Mutating an antibody against a PqqD family protein

A proline set within a helix is the landmark of this site on the target, a PqqD family protein from Bacillaceae. The binder is an antibody Fv. All structures and binding effects here are computed rather than measured, so they may be mistaken.

Target sequence: MFNKKKERNLLELVPLLANHVELQMKDGGKGVLIVQRANWAERFSIRFLKQPSFRTIQMDEYGTYALSQMKNDATVADLANAMSAHFGEDAEPVLPRLTKFIQILESQEWLVWKDE

Starting antibody: VH: EVKLQESGPSLVKPSQTLSLTCSVTGDSVTSDFWSWIRQFPGNRLEYMGFVLLGGYPYYNPSLKSRISITRDTSKNQYYLDLNSVTTEDTAVYYCANNFFDYWGQGTTVTVSS VL: DIELTQSPATLSVTPGNSVSISCRASQSLDPSLFDQNFFWYQQKSHESPRLLIKYASTLASGIPSRFSGSGSGTDFTLSINSVETEDLAVYFCQQDHKGLYTFGGGTKLEIK

Co-folded model of the target and the binder:
């Protein structure tokens, strides 16, 4: 039996950071993603290779702001509007840039969709 | 598994419109960015543009006056239309997803009178 | 537009030896997740390109660990440790700046 993926409009979906991911705000409108290491290979690296229990990913001001707006059940469309309102023309072209960023986070399993 | 397959004419006359179809299986055309890339004789790759959710396209500025990328969600396909072709548009045309980890096999298009 | 210049255009190597392929950007790139990303691809004869390295240094799924990427700013490198005969291909770098993608001219790796 084939599993058909349900058609979805990404602009209407609500993105959330995955449970093992946290945004930590820094000065200057930039932040850091803290990603917890949880699988057995990562646990091995922590124990035997002395790696920290988390990874840090530096974020620019655009990515930081977008992530900070992922509260209050904001859709991707809501985030795009917030980006345009906050950065003005510096955000353009906002839809291609933001949706690419969202898909990067999704592909890393750092982002999930509400009600999925 | 996601699969992409290009289809369309292999020969187009100068000044005409090149029209190609990409058929997507294993994923919905509405759930990702879907791109067109072409490869000229001599291996040079050129990104042409993409269509994102909602049908909004984004084009390489070098092609913006001639290119249209659209989709049909009911057929799970997306399309390339390139107007006013010349012999310099002779290339292998690929469809690909976001991040280009899934590519079609490519379709060779020759522009010749 | 950001131009990517690959060097060398052609490399010839004996299996078991290591090689490096250089890609230089016309503007400084610091891969971030939002605006600027850098990638490497392998294309074997009569095949479509295959993603090797994403985000300058992250190995793509299913790619052998003998491949690695490094670099920042204007200089990026793809390294192949202990080249195998199956690595005969053309290798391309690619950057993404605000959704505008450009590719390097390619490097042909020949196996002796």
């Amino acid at each position: 039996m084939f599993n058909k993926k349900k058609e979805r409009n990404l602009l209407e979906l609500v993105p959330l950071l995955a449970n093992h991911v946290e945004l930590q705000m820094k000065d200057g409108g930039k932040g850091v993603l803290i990603v917890q290491r949880a699988n057995w290979a990562e646990r091995f690296s922590i124990r035997f290779l002395k790696q920290p229990s988390f990874r840090t990913i530096q974020m620019d001001e655009y990515g930081t702001y977008a992530l900070s707006q992922m509260k209050n059940d904001a859709t991707v469309a809501d985030l795009a509007n917030a980006m345009s309102a906050h950065f003005g023309e510096d955000a353009e072209p906002v839809l291609p840039r933001l949706t690419k960023f969202i898909q990067i986070l999704e592909s890393q399993e750092w982002l999930v969709w509400k009600d999925e | 598994e996601v699969k992409l397959q290009e289809s369309g004419p292999s020969l187009v006359k100068p000044s005409q419109t090149l029209s190609l179809t990409c058929s997507v299986t294993g994923d919905s055309v509405t759930s990702d960015f879907w791109s067109w890339i072409r490869q000229f004789p001599g291996n040079r790759l050129e990104y042409m543009g993409f269509v994102l959710l909602g049908g909004y396209p984004y084009y390489n500025p070098s092609l913006k006056s001639r290119i249209s990328i659209t989709r049909d969600t009911s057929k799970n396909q997306y399309y390339l239309d390139l107007n006013s072709v010349t012999t310099e548009d002779t290339a292998v045309y690929y469809c690909a997803n976001n991040f280009f980890d899934y590519w079609g096999q490519g379709t060779t298009v020759t522009v010749s009178s | 537009d950001i131009e990517l210049t690959q060097s060398p255009a052609t490399l010839s190597v004996t299996p078991g030896n290591s090689v490096s392929i250089s890609c230089r950007a016309s503007q400084s790139l610091d891969p971030s997740l939002f605006d600027q990303n850098f990638f490497w691809y392998q294309q074997k004869s009569h095949e479509s390109p295959r993603l090797l390295i994403k985000y300058a240094s992250t190995l793509a799924s299913g790619i052998p660990s003998r491949f690695s990427g490094s670099g920042s700013g204007t200089d990026f490198t793809l390294s192949i440790n202990s080249v195998e005969t199956e690595d005969l291909a053309v290798y391309f770098c690619q950057q993404d700046h605000k959704g505008l993608y450009t590719f390097g001219g390619g490097t042909k790796l020949e196996i002796k």

Numbering runs sequentially along each chain, and antibody residues are marked heavy-chain or light-chain. The proline is target P96, and its helix also presents R97, T99, K100, F101 and Q103. Each design is built on, and compared with, the best so far, called the reference.

1. What does heavy-chain S28Y do in CDR-H1, where the serine only grazes target E7? The modelled interface improves, and this design becomes the reference. The tyrosine lies against target K6 and E7. In this pose, its ring probably supplies surface for the long side chains of the target's N-terminal loop to rest on.

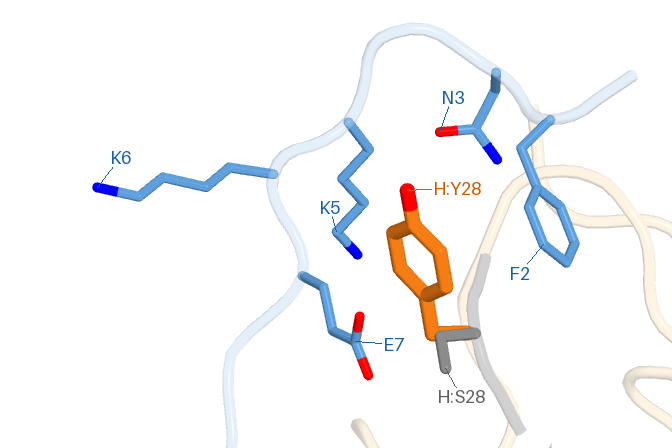
Heavy-chain S28Y near target K5, K6 and E7, with the old side chain gray, the new one orange and target residues blue. Each close-up shows one of several predicted models, with close polar atoms joined by dashes; the discussion ignores those that don't recur across predictions.

2. How does heavy-chain S31R + L52F + G54N fare together with light-chain G99S? Heavy-chain S31 hydrogen-bonds to the backbone of target R8, heavy-chain L52 touches target L95 and P96, and neither glycine has a lasting contact. The design comes out far ahead in the prediction, and all four mutations are kept. The phenylalanine adds target L11 and T99 to the leucine's contacts, the arginine reaches target K5 and the K6 backbone, and the other two make only faint contact. Fuller coverage of a hydrophobic patch is a plausible cause, though no mutation is isolated.

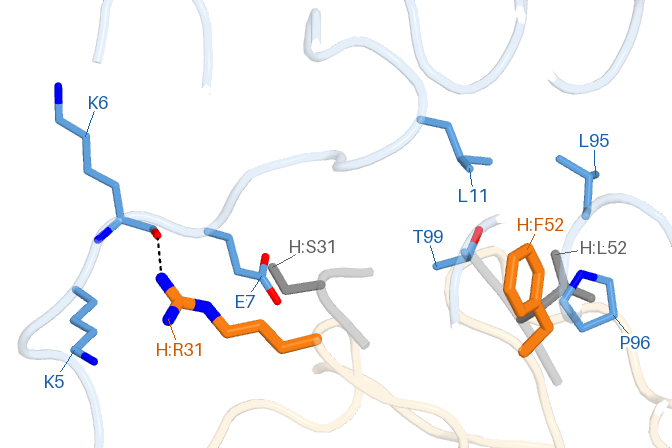
Heavy-chain S31R + L52F with target K5, K6, L11, L95, P96 and T99.

3. What follows from heavy-chain T30D + R31Y? The threonine has no stable partner, while the arginine meets target K5 and the K6 backbone. The prediction is essentially unchanged, and the reference stays. Both new side chains rest on target K5, and the backbone hydrogen bond goes, suggesting that the arginine's particular contacts are replaceable.

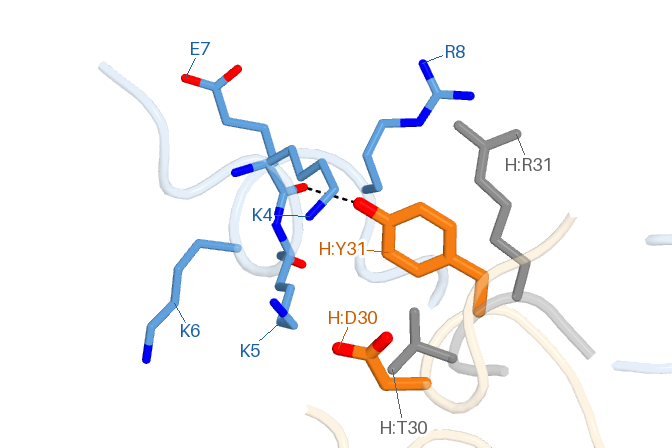
Heavy-chain T30D + R31Y beside the target loop from K4 to R8.

4. What happens with heavy-chain N54Y + N98E plus light-chain S32H + K98I? Heavy-chain N54 brushes target L95, and heavy-chain N98 touches target K100 and hydrogen-bonds to Q103. Light-chain S32 hydrogen-bonds to target D60, and light-chain K98 lies against the like-charged target R97. The modelled interface deteriorates sharply, so the design is dropped. The tyrosine gains hydrogen bonds to target N9 and E12, and the isoleucine meets target P93, but the bonds to Q103 and D60 vanish. Those losses, with heavy-chain F52 leaving target P96, may outweigh the gains.

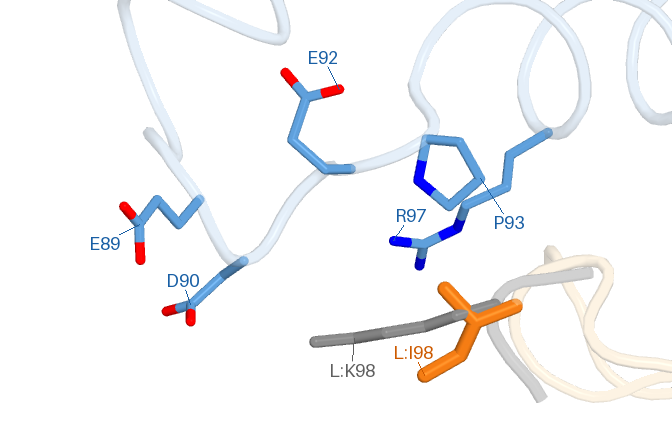
Light-chain K98I near target E92, P93 and R97.

5. Where does heavy-chain F33G + Y58R lead? Both original rings touch target P96, with the phenylalanine also on T99 and the tyrosine on P93. The design underperforms badly in silico and is discarded. No reliable pose emerges, so new contacts cannot be described. Rings stack well against prolines, and exchanging one for a charge may be costly, as may the flexibility of glycine.

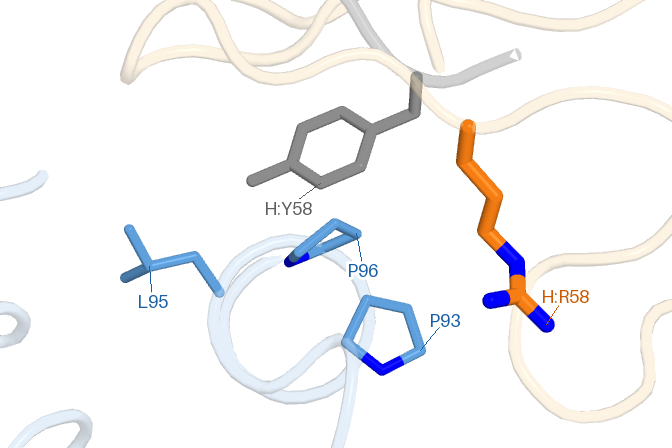
Heavy-chain Y58R with target P93, L95 and P96.

6. How about heavy-chain F33R + light-chain F34L? Heavy-chain F33 covers target P96 and T99, while light-chain F34, in CDR-L1, nestles among target Y62, G63, M83, R97, L98 and F101. The pair is expected to reduce affinity and is not kept. The arginine still touches target P96 and bonds to its backbone, but the leucine retains only target F101. An underfilled pocket is the likelier explanation.

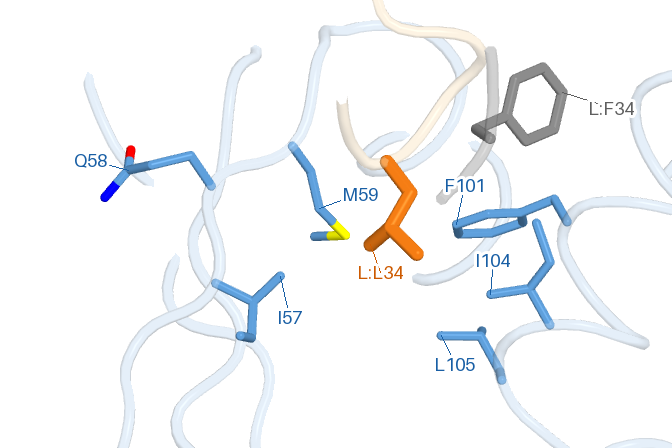
Light-chain F34L near target M59, F101, I104 and L105.

7. What does heavy-chain F33P do alone, replacing that same ring on target P96 and T99? The design comes out level in the prediction, leaving the reference in place. The proline finds no lasting contact, while neighbouring heavy-chain D32 gains a hydrogen bond to target Q103. The ring thus seems dispensable, which shifts suspicion in the previous two designs toward heavy-chain Y58R and light-chain F34L, without clearing glycine or arginine at heavy-chain 33.

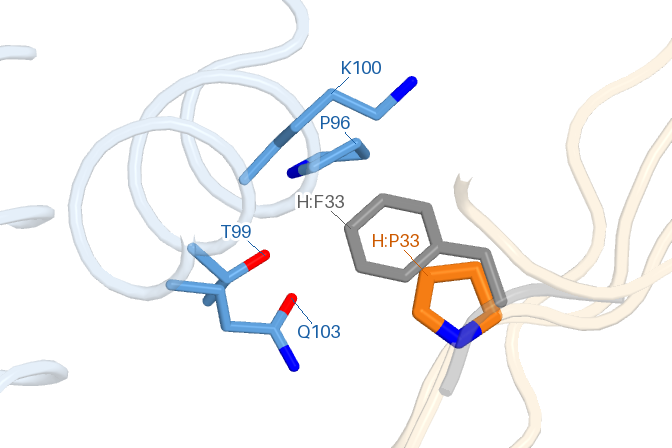
Heavy-chain F33P with target P96, T99, K100 and Q103.

8. What is the effect of heavy-chain D27Y + F50Y, where the aspartate has no regular partner and the phenylalanine rests on target P96? The modelled interaction gets weaker, and neither mutation is retained. Heavy-chain Y27 stays unengaged and heavy-chain Y50 still meets the proline, so the contacts do not explain the result.

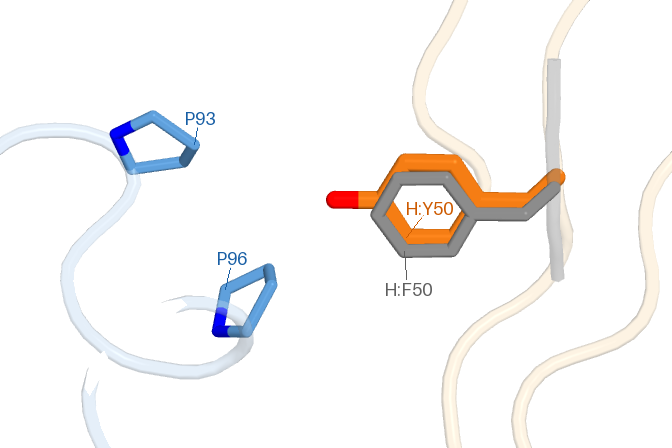
Heavy-chain F50Y beside target P93 and P96.

9. How does heavy-chain D27T + light-chain L33F compare? The aspartate is unengaged, and the leucine touches target M59 and F101. Predicted affinity holds about steady, so the reference stands. The threonine skims target F2, and the phenylalanine makes no persistent contact. The leucine's packing may therefore contribute little.

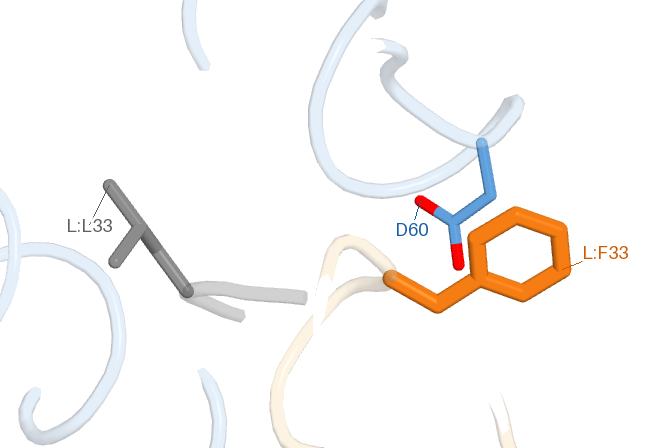
Light-chain L33F near target D60.

10. What comes of heavy-chain Y28G with light-chain D96G + K98R + S99F? Heavy-chain Y28 now rests on target F2. In CDR-L3, light-chain D96 forms a salt bridge with target K100, light-chain K98 lies on target R97, and light-chain S99 grazes target P93, P96 and R97. The modelled interface is neither better nor worse, and nothing is carried forward. Both glycines lose their contacts, but the arginine bonds to the backbone of target E89 and E92, and the phenylalanine spreads over target P93, P96, R97 and K100. Gains and losses may cancel.

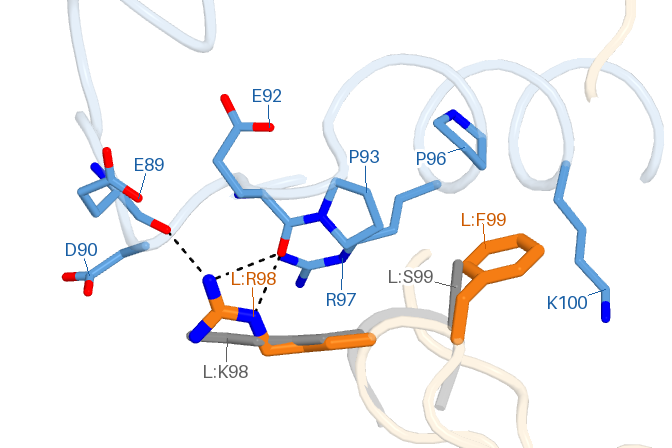
Light-chain K98R + S99F with target E89, E92, P93, P96, R97 and K100.

11. What about heavy-chain R31S + light-chain S99T? The arginine holds target K5 and the K6 backbone, and the serine lightly touches target P93, P96 and R97. This design outperforms the reference in silico and replaces it. The restored heavy-chain S31 bonds to the target R8 backbone, and the threonine settles on both prolines. Heavy-chain D27 also gains a salt bridge to target K5, and heavy-chain D32 a hydrogen bond to target Q103. The extra methyl group and a better seated CDR-H1 could both contribute.

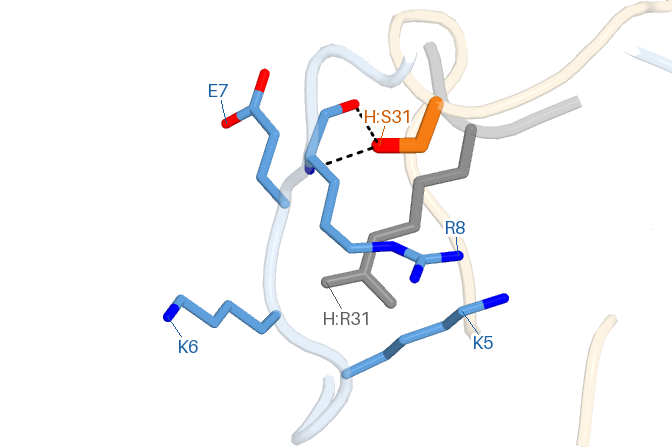
Heavy-chain R31S beside target K5, K6, E7 and R8.

12. How does the interface respond to heavy-chain Y28S + F52I? The tyrosine currently bonds to the target K5 backbone and lies on K6 and E7, while the phenylalanine spans target L11, L95, P96 and T99. The modelled interaction gets much weaker, and both rings stay. The serine hardly reaches target E7, the isoleucine keeps only target L95 and P96, and heavy-chain D27 and S31 lose their bonds to the N-terminal loop. Smaller side chains probably leave too much uncovered, though their shares cannot be separated.

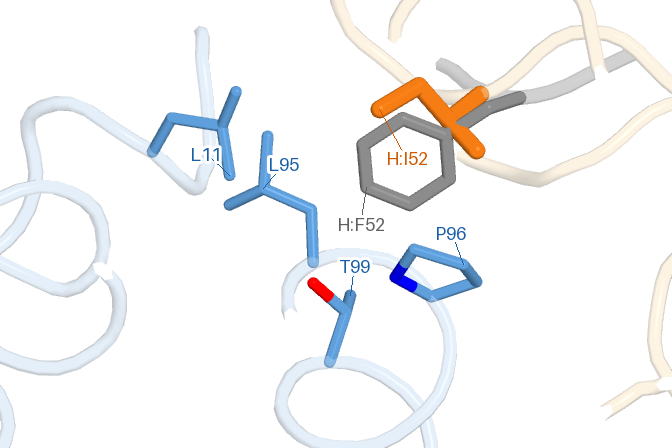
Heavy-chain F52I with target L11, L95, P96 and T99.

13. What does heavy-chain L53N change in CDR-H2, where the leucine sits against target L10? It comes out behind in the prediction and is set aside. The asparagine only skims target L10 and T99, and the hydrogen bonds from heavy-chain S31 and D32 disappear. A polar amide is presumably a poor partner for leucine, and the hydrophobic contact may also steady neighbouring CDR-H1.

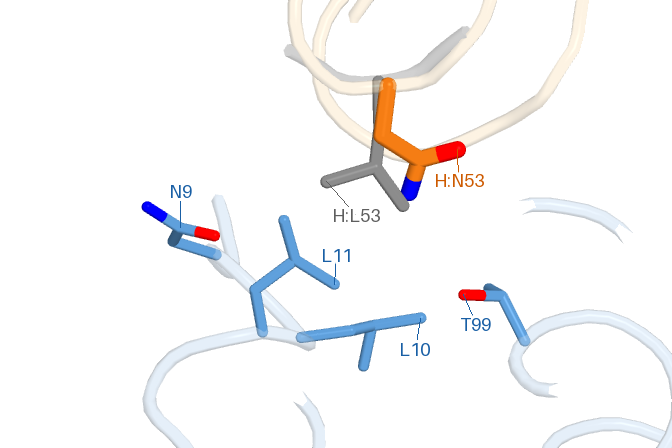
Heavy-chain L53N near target L10, L11 and T99.

14. What results from heavy-chain N98L + light-chain S32D, whose original residues hydrogen-bond to target Q103 and D60, respectively? The mutations are expected to reduce affinity, so the reference remains. The leucine touches target K100 but cannot bond to Q103 through its side chain. The aspartate bonds to the target D60 backbone while bringing two negative charges together. Either the lost bond or the repulsion could be responsible.

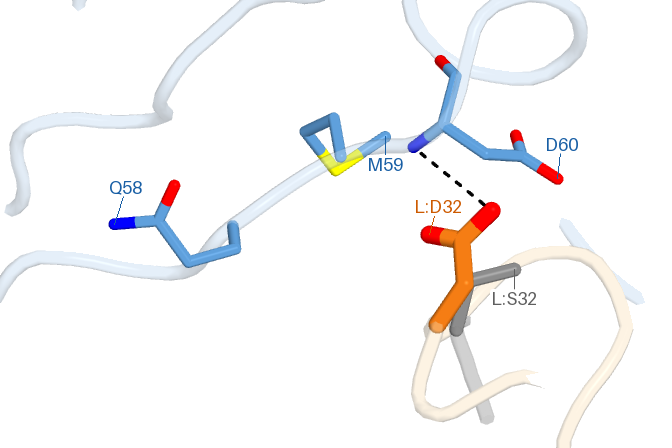
Light-chain S32D beside target Q58, M59 and D60.

15. How does heavy-chain F33W + N98E perform? The phenylalanine touches target P96, T99 and K100, and the asparagine, in CDR-H3, bonds to target Q103. The design underperforms in silico and is not adopted. The tryptophan keeps target P96 and K100, and the glutamate preserves the Q103 bond, yet heavy-chain S31 and D32 lose their hydrogen bonds. The larger side chains may displace CDR-H1.

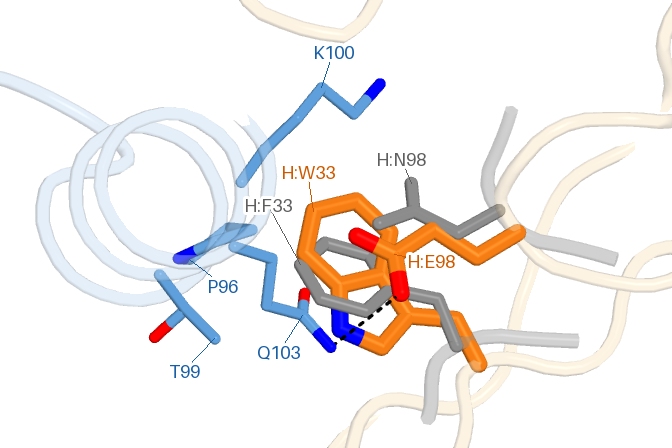
Heavy-chain F33W + N98E with target P96, T99, K100 and Q103.

16. What does heavy-chain T30K do alongside light-chain K98M + T99W + Y101W? Heavy-chain T30 hydrogen-bonds to target E7. Light-chain K98 lies on target R97, light-chain T99 on target P93 and P96, and light-chain Y101 bonds to target K100. The modelled interface deteriorates greatly, and the reference is retained. The lysine forms a salt bridge with target E7 and light-chain W99 packs broadly, but the methionine and light-chain W101 make only glancing contact. Losing the K100 hydrogen bond and crowding CDR-L3 with two tryptophans are possible causes.

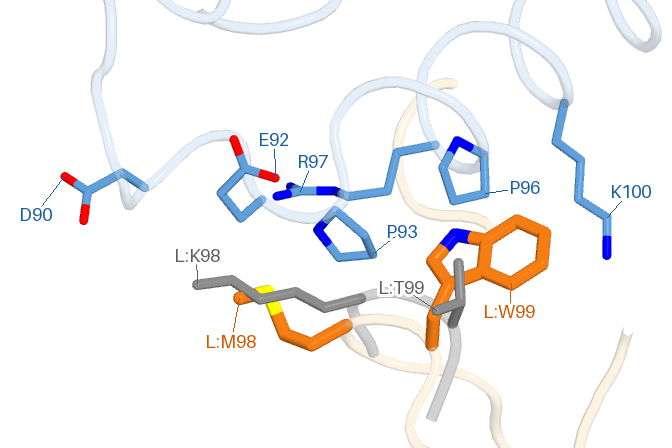
Light-chain K98M + T99W with target E92, P93, P96, R97 and K100.

The best overall is design 11, which comes out far ahead of the start in the prediction and has a confidently modelled interface. It carries heavy-chain S28Y + L52F + G54N and light-chain G99T.

Final antibody: VH: EVKLQESGPSLVKPSQTLSLTCSVTGDYVTSDFWSWIRQFPGNRLEYMGFVFLNGYPYYNPSLKSRISITRDTSKNQYYLDLNSVTTEDTAVYYCANNFFDYWGQGTTVTVSS VL: DIELTQSPATLSVTPGNSVSISCRASQSLDPSLFDQNFFWYQQKSHESPRLLIKYASTLASGIPSRFSGSGSGTDFTLSINSVETEDLAVYFCQQDHKTLYTFGGGTKLEIK

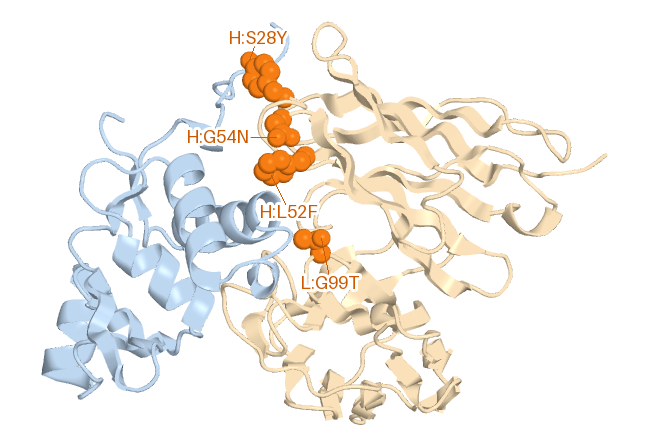
The final complex, with the target pale blue, the antibody pale orange and side chains that differ from the start as orange spheres.

The predictions favor hydrophobic coverage of the target surface formed by L10, L11, P93, L95 and P96, using phenylalanine at heavy-chain 52, leucine at heavy-chain 53, rings at heavy-chain 50 and 58, and a compact threonine at light-chain 99. Light-chain F34 appears to suit the pocket by target Y62, L98 and F101. Along the target's N-terminal loop, tyrosine at heavy-chain 28 is favored over serine, with serine at heavy-chain 31 bonding to the backbone. Heavy-chain 33 and light-chain 33 look less demanding.

Neutral hydrogen-bonding groups seem preferred elsewhere: heavy-chain N98 for target Q103, light-chain S32 for target D60 and light-chain Y101 for target K100. Most of these preferences are inferred from combined mutations. With that caution, the predictions argue against shrinking the rings at heavy-chain 52 and light-chain 34, putting a polar residue against target L10, adding negative charge beside target D60, or loading CDR-L3 with tryptophans.